# Changing a nanobody's interface with Bacillus subtilis YwoC

The target was YwoC, an uncharacterized isochorismatase family protein from Bacillus subtilis. The site consisted mostly of loops, including a long, glycine-rich stretch beside several hydrophobic side chains.

Target sequence: MMNTLNIDFQKTALVIIDLQKGIVPIDQSGQVVPNAKKLVDEFRKHNGFISFVNVAFHDGADALKPQTDEPAQGGSGEMPADWAEFVPEIGVQDGDYTVTKRQWGAFFGTDLDLQLRRRGIDTIVLCGIATNIGVESTAREAFQLGYQQIFITDAMSTFSDEEHEATLRFIFPRIGKSRTTEEFLEQVK

Starting nanobody (VHH, 115 residues): QLQLVESGGGLVQAGGSMRLSCAASRNIYYYIMGWHRQAPGKQRELVAKISSGSTDYADSVKGRFTISRDNTKNTVYLQMNSLKVEDTAVYYCAASAYGLSGSYWGQGTQVTVSS

Structure prediction before any mutation:
Amino acid sequence: MMNTLNIDFQKTALVIIDLQKGIVPIDQSGQVVPNAKKLVDEFRKHNGFISFVNVAFHDGADALKPQTDEPAQGGSGEMPADWAEFVPEIGVQDGDYTVTKRQWGAFFGTDLDLQLRRRGIDTIVLCGIATNIGVESTAREAFQLGYQQIFITDAMSTFSDEEHEATLRFIFPRIGKSRTTEEFLEQVK
Amino acid sequence: QLQLVESGGGLVQAGGSMRLSCAASRNIYYYIMGWHRQAPGKQRELVAKISSGSTDYADSVKGRFTISRDNTKNTVYLQMNSLKVEDTAVYYCAASAYGLSGSYWGQGTQVTVSS
């Protein structure tokens, strides 16, 4: 049996990265949203704080456009109007905290840290898409800000198994604890 | 993992036409889709791209090439008309998720335009 988690739900937030219509299709397993929903339900049971994060752009001028050595297709172009909408299956409700980021990390340029600190939160449970991009960037930011972290690894997905495993093997062990959805749910009872 | 498989390449005479197809392993509705090409000794270049509401073409192919997509078949097409020897290249299909820097690439299909 893995170590029991001593979760104080009043000092712990669930942070859900980019479970939105335009990004969820990356997940080939189809399990990220159902697993994240189980986490949402558990946090609601304990009146825990949930942060629903999406990515969106005001007009495209606020998107980062790095110069790289890769052939460029560009990220410019009209996207479907619902691209940034949260998937209804994740269960966002009226009154929930939502936050929009303009890049990979969820803390940079948002009020996420302010909201968590004002509520006395020192620990995050992290999930979402994509594992090595928005999720890992958020995890690295949270580490630098001094949060304790629990990563729900089967509530994460990215473009390839190799990219997913690299984050789980080389980054997460240095900055937090990893659990599957079922391990987490069993260990917080 | 989104997989892209190109087809339809081959040998064609100058002035002729050819249609390339790119079959995606899943829904492409939320992707910017594109065709790139790489001629021998040259860098890969964008030929055409298509998003939800727009298309864009390299100057060298405007008026001759048309990109289109069929979301029900998860397929992107490149109709190439009035082909020139200079269009000879390996043609690659690409998919880019808006807001994420990752791209998926096919393995390419050879197009050879003979004089």

All structures and binding effects were computed, and none was measured. Numbering runs sequentially along each chain and follows no antibody scheme.

In the starting model, binder CDR1 lay against target Pro80, Asp82 and Trp83, CDR2 followed target Ser76 to Pro80, and CDR3 met target Phe57, Met79 and Phe159. Each mutant was made from the running best, initially this design, and compared with it.

## 1. p.Tyr98Trp + p.Ser101Gly

The CDR3 pair p.Tyr98Trp + p.Ser101Gly scored level with the starting design and was not kept. Like the tyrosine, binder Trp98 rested against target Phe57, Met79 and Trp83, though it lost Gly75. Binder Gly101 gave up a faint contact with target Trp104. The larger ring apparently found nothing extra to cover.

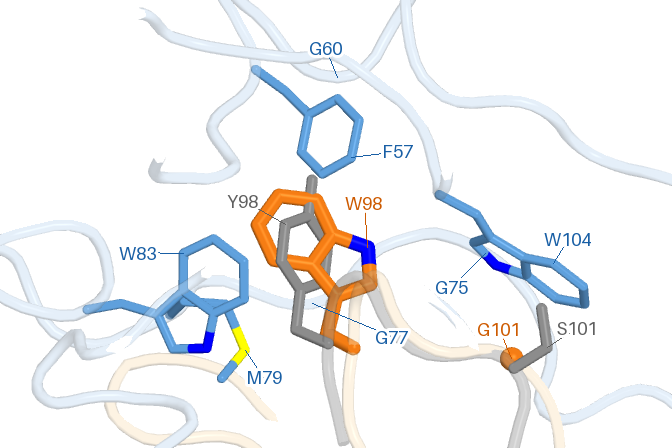
p.Tyr98Trp + p.Ser101Gly, with old side chains gray, new ones orange, and target residues including Phe57, Met79, Trp83 and Trp104 blue. Throughout, dashed lines are the polar contacts of just the one model drawn; a bond that most other predictions lack is treated as absent in the text.

## 2. p.Ala97Val

With p.Ala97Val in CDR3, the mutant scored above the starting design and became the running best. Alanine had packed only against target Phe159, whereas valine reached target Ile26 too. Its branched side chain probably filled space between these two hydrophobic residues. Nearby, the backbone of binder Leu100 gained a hydrogen bond to target Trp104.

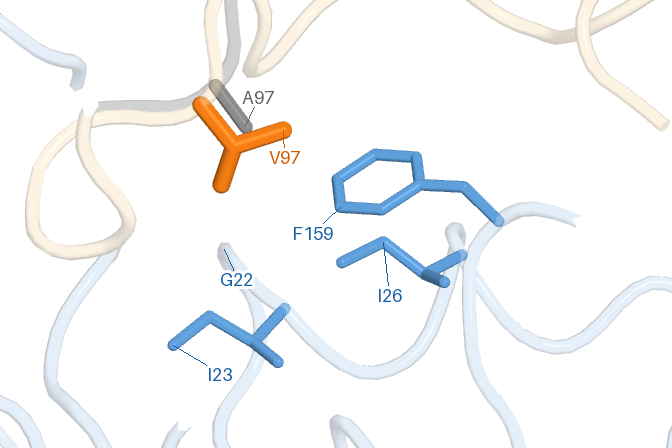
p.Ala97Val beside target Ile23, Ile26 and Phe159.

## 3. p.Tyr98Phe

Removing a CDR3 hydroxyl with p.Tyr98Phe made no real difference, so tyrosine stayed. Phenylalanine retained the contacts with target Phe57, Met79 and Trp83 and lost the one with Gly75. This suggested that the ring mattered more than its hydroxyl on this nonpolar patch.

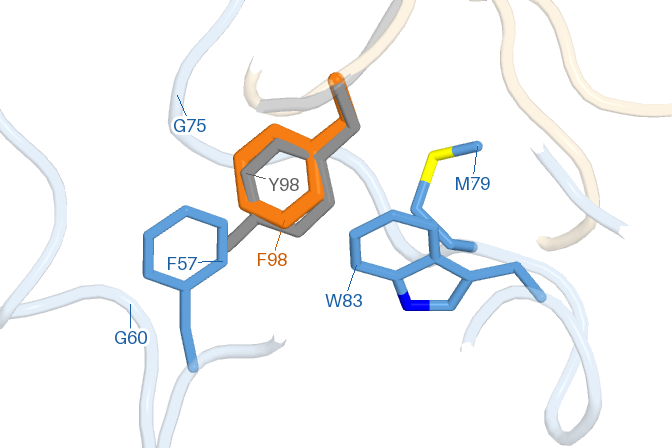
p.Tyr98Phe with target Phe57, Gly75, Met79 and Trp83.

## 4. p.Tyr31Phe + p.Ile32Asn

In CDR1, p.Tyr31Phe + p.Ile32Asn tied with the running best and was set aside. Binder Phe31 settled against target Pro25, where the tyrosine had made only glancing contacts nearby. Binder Asn32 lost isoleucine's packing against target Met79 and its backbone hydrogen bond to target Gln73. The gain and losses may have cancelled.

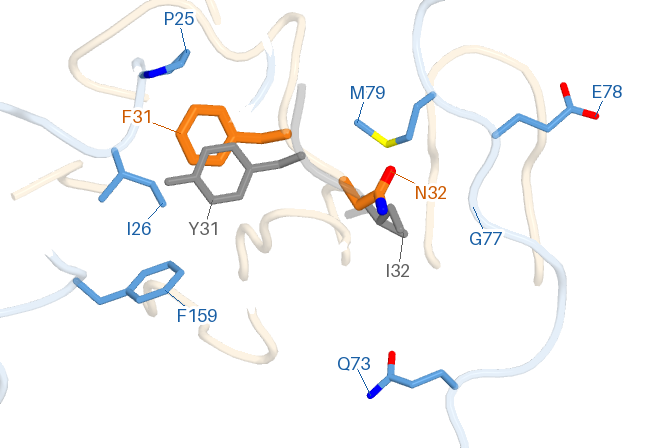
p.Tyr31Phe + p.Ile32Asn near target Pro25, Gln73 and Met79.

## 5. p.Lys49Met

The CDR2 change p.Lys49Met scored about the same as the running best and was not adopted. Lysine had lain against target Gln73 and hydrogen-bonded to its backbone. Methionine, whose side chain cannot donate that bond, leaned on target Gly74 instead, at no evident net cost.

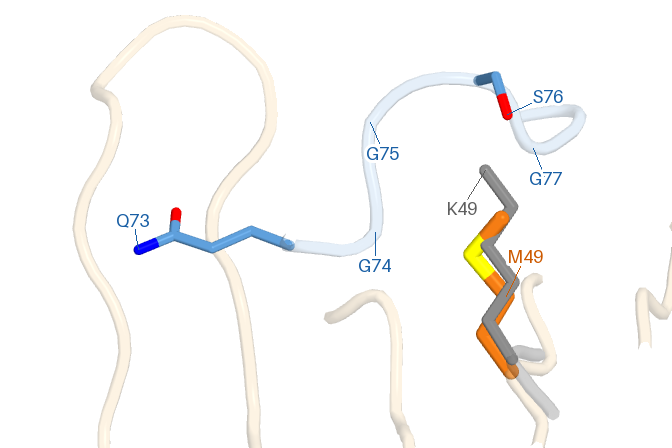
p.Lys49Met alongside target Gln73 to Gly77.

## 6. p.Ser54Arg + p.Ala95Asn

Combining p.Ser54Arg + p.Ala95Asn put the mutant slightly below the running best, and both changes were dropped. In CDR2, Arg54 replaced a marginal contact with packing against target Glu78 and a hydrogen bond to the target Ser76 backbone. In CDR3, Asn95 only grazed target Gln73, as alanine had. Binder Gly53 lost its backbone bond to target Glu78, one of several losses that may have outweighed the gains.

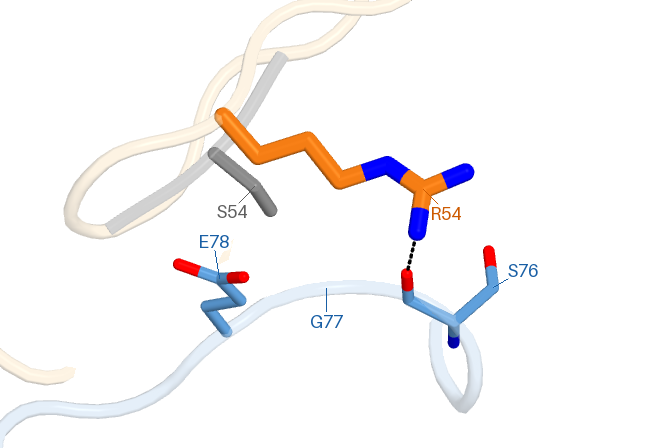
p.Ser54Arg with target Ser76, Gly77 and Glu78.

## 7. p.Met33Leu + p.Ser96Gly

The mutant carrying p.Met33Leu + p.Ser96Gly scored below the running best and was discarded. Glycine removed the hydrogen bond from CDR3 Ser96 to target Gln73, while CDR1 Leu33 gained a backbone bond to that same glutamine. A lost polar contact or a looser CDR3 could have contributed, but the pairing did not isolate either change.

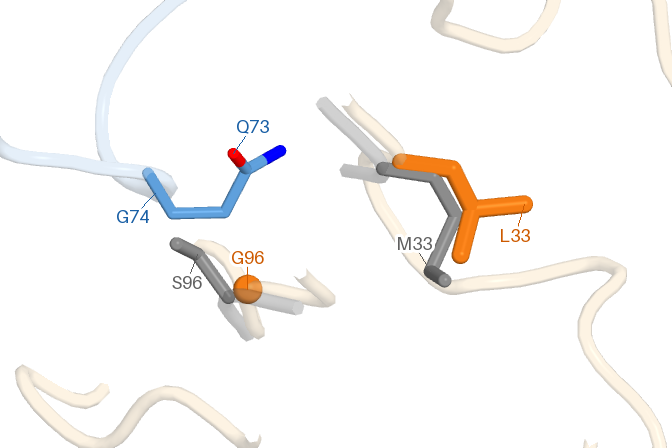
p.Met33Leu + p.Ser96Gly near target Gln73 and Gly74.

## 8. p.Ile32His + p.Ser52Met

Together, p.Ile32His + p.Ser52Met scored below the running best and went no further. CDR1 His32 still touched target Met79, but traded the bond to target Gln73 for bonds to the Gly75 and Gly77 backbone. CDR2 Met52 kept serine's contacts with target Met79 and Pro80 and added a backbone bond to Glu78. Meanwhile, binder His36 and Gly53 lost their bonds to target Gln73 and Glu78, respectively, so the new side chains may have unsettled the loop's fit.

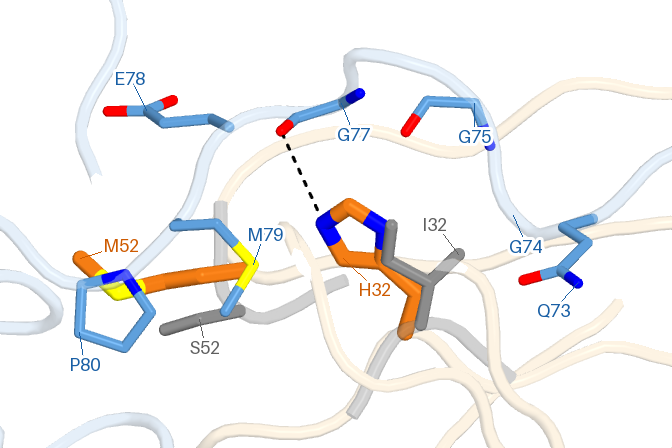
p.Ile32His + p.Ser52Met with target Gln73, Gly75, Gly77, Met79 and Pro80.

## 9. p.Gly53Lys

After p.Gly53Lys in CDR2, the design scored on a par with the running best, which stood. Glycine had made a backbone-to-backbone hydrogen bond with target Glu78. Lysine lost it and hardly met the glutamate, so placing an opposite charge nearby did not produce a salt bridge.

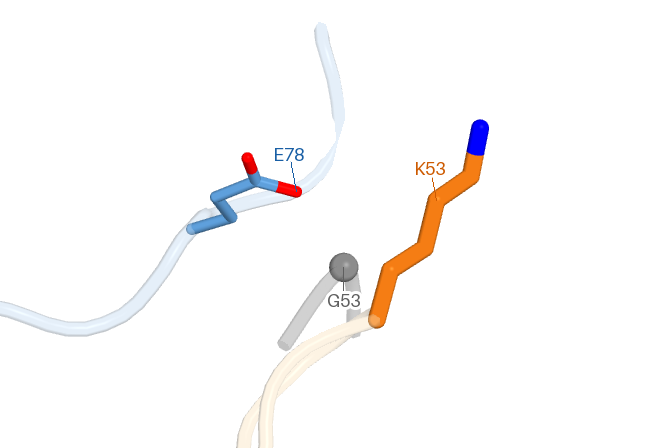
p.Gly53Lys next to target Glu78.

## 10. p.Tyr98Trp

Tried alone, p.Tyr98Trp matched the running best and was not retained. The CDR3 tryptophan kept all of tyrosine's partners, reached target Ser76 and hydrogen-bonded to the target Gly75 backbone. Other contacts disappeared, including the bond from binder Ala94 to target Gln73. All three aromatic residues seemed to serve this patch about equally.

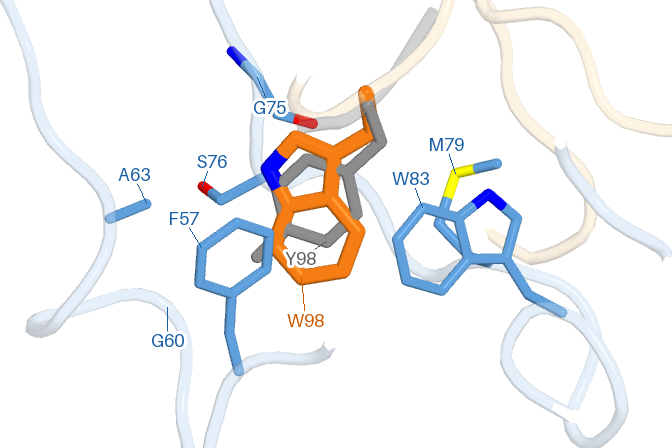
p.Tyr98Trp among target Phe57, Gly75, Ser76, Met79 and Trp83.

## 11. p.Ala95Ser

The small CDR3 change p.Ala95Ser was neutral, leaving the running best in place. Both alanine and serine merely brushed target Gln73, and the added hydroxyl found no hydrogen-bond partner on the target.

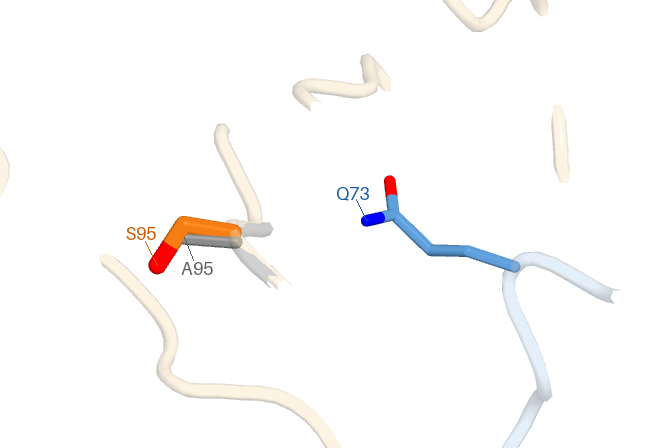
p.Ala95Ser beside target Gln73.

## 12. p.Ser51His

At CDR2, p.Ser51His scored below the running best and was rejected. Histidine preserved serine's hydrogen bond to the target Glu78 backbone, added one to the Ser76 backbone and lay along Gly77 to Met79. However, binder Ile32 lost its bond to target Gln73, and binder Arg26 its bond to target Ile26. Accommodating the ring may have cost more than its local contacts returned.

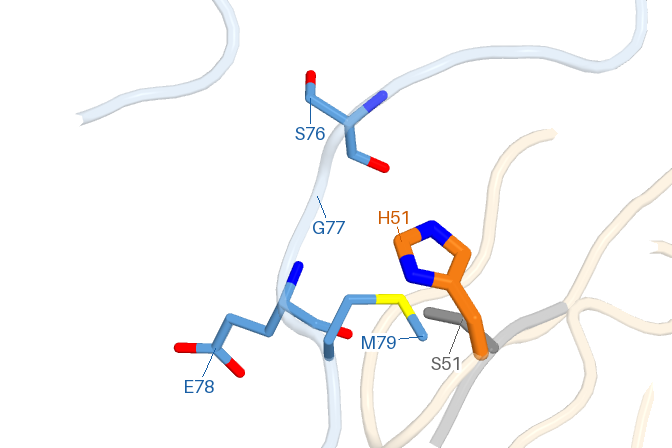
p.Ser51His alongside target Ser76 to Met79.

## 13. p.Lys49Asn

Shortening a CDR2 side chain with p.Lys49Asn left the mutant level with the running best, and lysine remained. Asparagine lost both the packing and the hydrogen bond at target Gln73 and only skimmed Gly74 to Ser76. As with methionine, the lysine's contacts appeared dispensable.

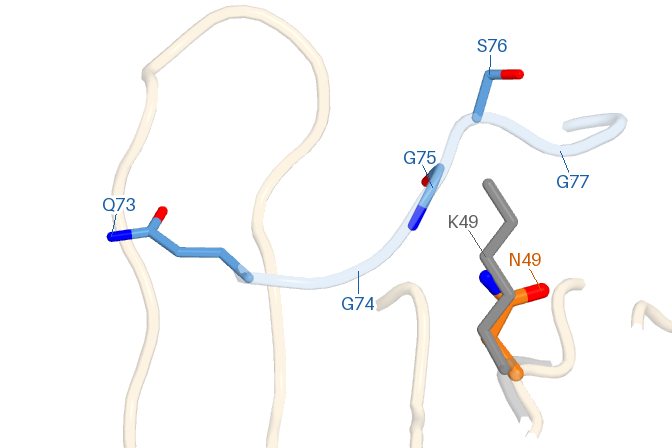
p.Lys49Asn near target Gln73 to Gly77.

## 14. p.Ser54Thr + p.Ser96Gly

The pair p.Ser54Thr + p.Ser96Gly scored much like the running best and was not carried forward. CDR2 Thr54 packed against target Glu78, which serine had scarcely reached, while CDR3 Gly96 again lacked the bond to target Gln73. Either threonine compensated, or that bond mattered less than mutant 7 had suggested.

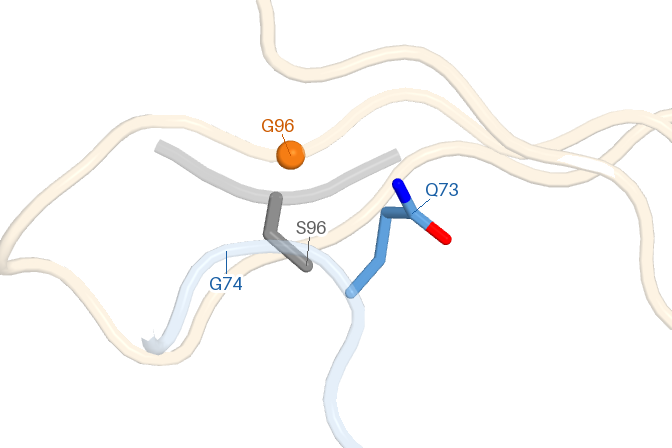
p.Ser96Gly with target Gln73 and Gly74.

## 15. p.Ala94Tyr

No clear shift followed p.Ala94Tyr at the base of CDR3, so alanine stayed. Tyrosine rested against target Gln73 in place of alanine's backbone hydrogen bond, and binder Ile32 and His36 also lost their bonds to that residue. Added packing may have balanced the lost polar contacts.

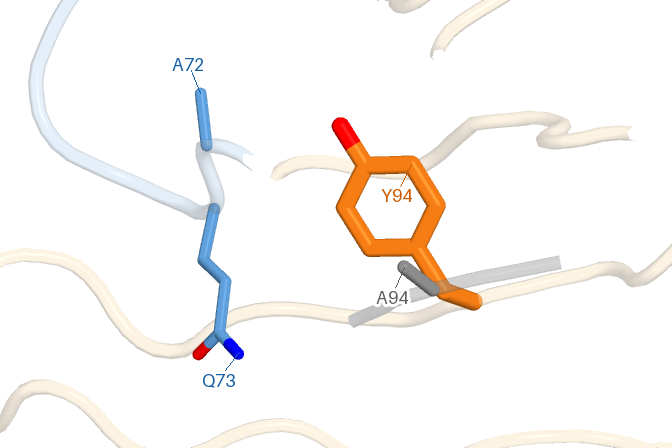
p.Ala94Tyr beside target Ala72 and Gln73.

## 16. p.Gly99Ala

The CDR3 mutant p.Gly99Ala scored slightly above the running best and replaced it. Glycine had made only faint contact with target Phe57 and Trp104, whereas alanine nestled against target Val55, Phe57 and Trp83. The methyl group probably filled a small hydrophobic gap, and it may also have restrained the loop.

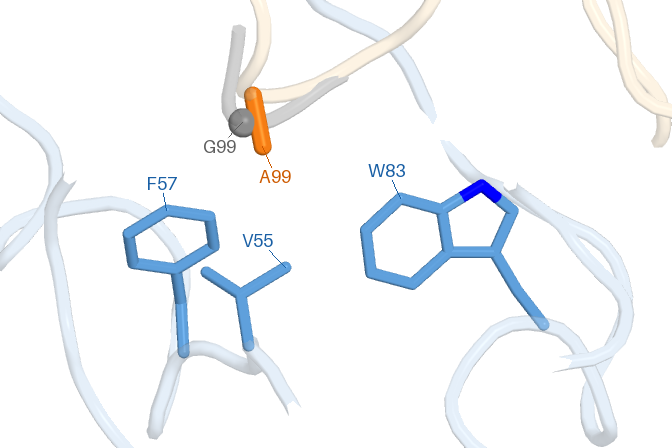
p.Gly99Ala with target Val55, Phe57 and Trp83.

## 17. p.Val97Ala

The reversion p.Val97Ala scored below the running best, so valine was retained in CDR3. Alanine still touched target Phe159 but no longer reached Ile26. This mirrored mutant 2 and strengthened the inference that spanning both target residues improved predicted binding.

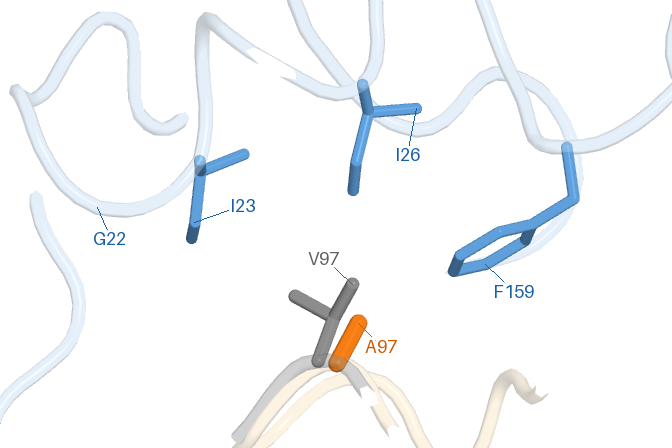
p.Val97Ala near target Ile23, Ile26 and Phe159.

## 18. p.Met33Leu + p.Ser52Tyr

With p.Met33Leu + p.Ser52Tyr, the design scored slightly above the running best, and both changes were carried forward. CDR2 Tyr52 kept serine's backbone bond to target Glu78 and its packing against Met79 and Pro80. CDR1 Leu33 just grazed target Gln73, where methionine had lacked any steady contact, and binder Ile32 and Ala94 regained backbone bonds to that glutamine. The ring may have covered the proline better, or leucine may have adjusted CDR1, but neither change was tested alone.

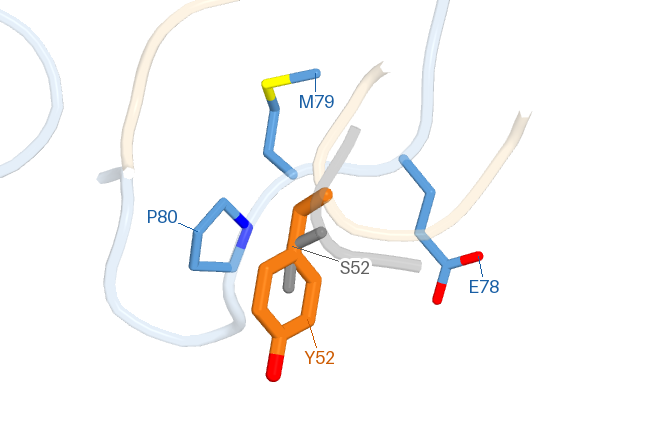
p.Ser52Tyr alongside target Glu78, Met79 and Pro80.

## 19. p.Gly53Arg

In CDR2, p.Gly53Arg scored even with the running best and was not kept. Arginine lay against target Glu78 and formed a salt bridge, but binder positions 52 and 53 both lost their backbone bonds to that residue. The charge pair may simply have replaced what those bonds had provided.

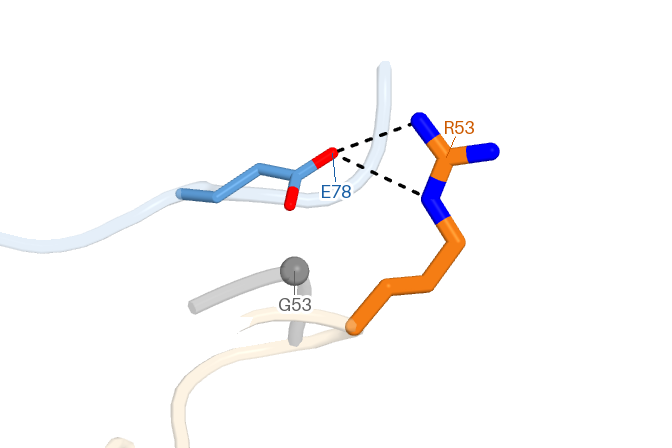
p.Gly53Arg next to target Glu78.

## The overall best and what the target wants

Mutant 18 was the overall best, carrying p.Met33Leu + p.Ser52Tyr + p.Ala97Val + p.Gly99Ala. It scored far above the starting design, and its interface was predicted with confidence.

Final sequence: QLQLVESGGGLVQAGGSMRLSCAASRNIYYYILGWHRQAPGKQRELVAKISYGSTDYADSVKGRFTISRDNTKNTVYLQMNSLKVEDTAVYYCAASVYALSGSYWGQGTQVTVSS

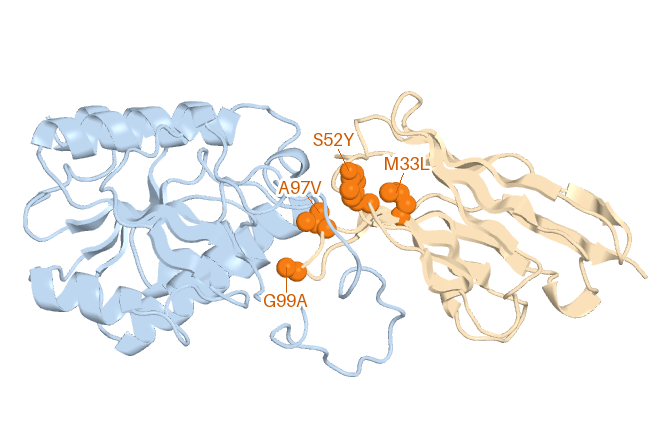
The final complex, with the target pale blue, the binder pale orange and side chains that differ from the start as orange spheres.

The predictions most clearly favored compact hydrophobic additions in CDR3: valine at binder position 97 to span target Ile26 and Phe159 and, more modestly, alanine at 99 against target Val55 and Phe57. Between them, tyrosine, phenylalanine and tryptophan at binder position 98 all suited target Phe57, Met79 and Trp83. Binder Tyr30 also sat against target Lys21, Gly22, Pro80, Asp82 and Trp83, while binder Leu100 and Tyr104 covered target Phe159, though these three positions were never varied.

Along the glycine-rich loop, the favored design held target Gln73 through hydrogen bonds from binder Ile32, His36, Lys49, Ala94 and Ser96, and the target Glu78 backbone through binder positions 51 to 53. On the binder, serine was preferred to histidine at 51, and Tyr52 with Leu33 gave a slight edge. Positions 49 and 53 tolerated the replacements tried without benefiting.

The predictions argued against shrinking binder Val97, placing histidine at 51, or using the pairs His32 with Met52, Leu33 with Gly96 and, mildly, Arg54 with Asn95. New side-chain hydrogen bonds or a salt bridge to the target loop tended to displace existing contacts and brought no predicted gain.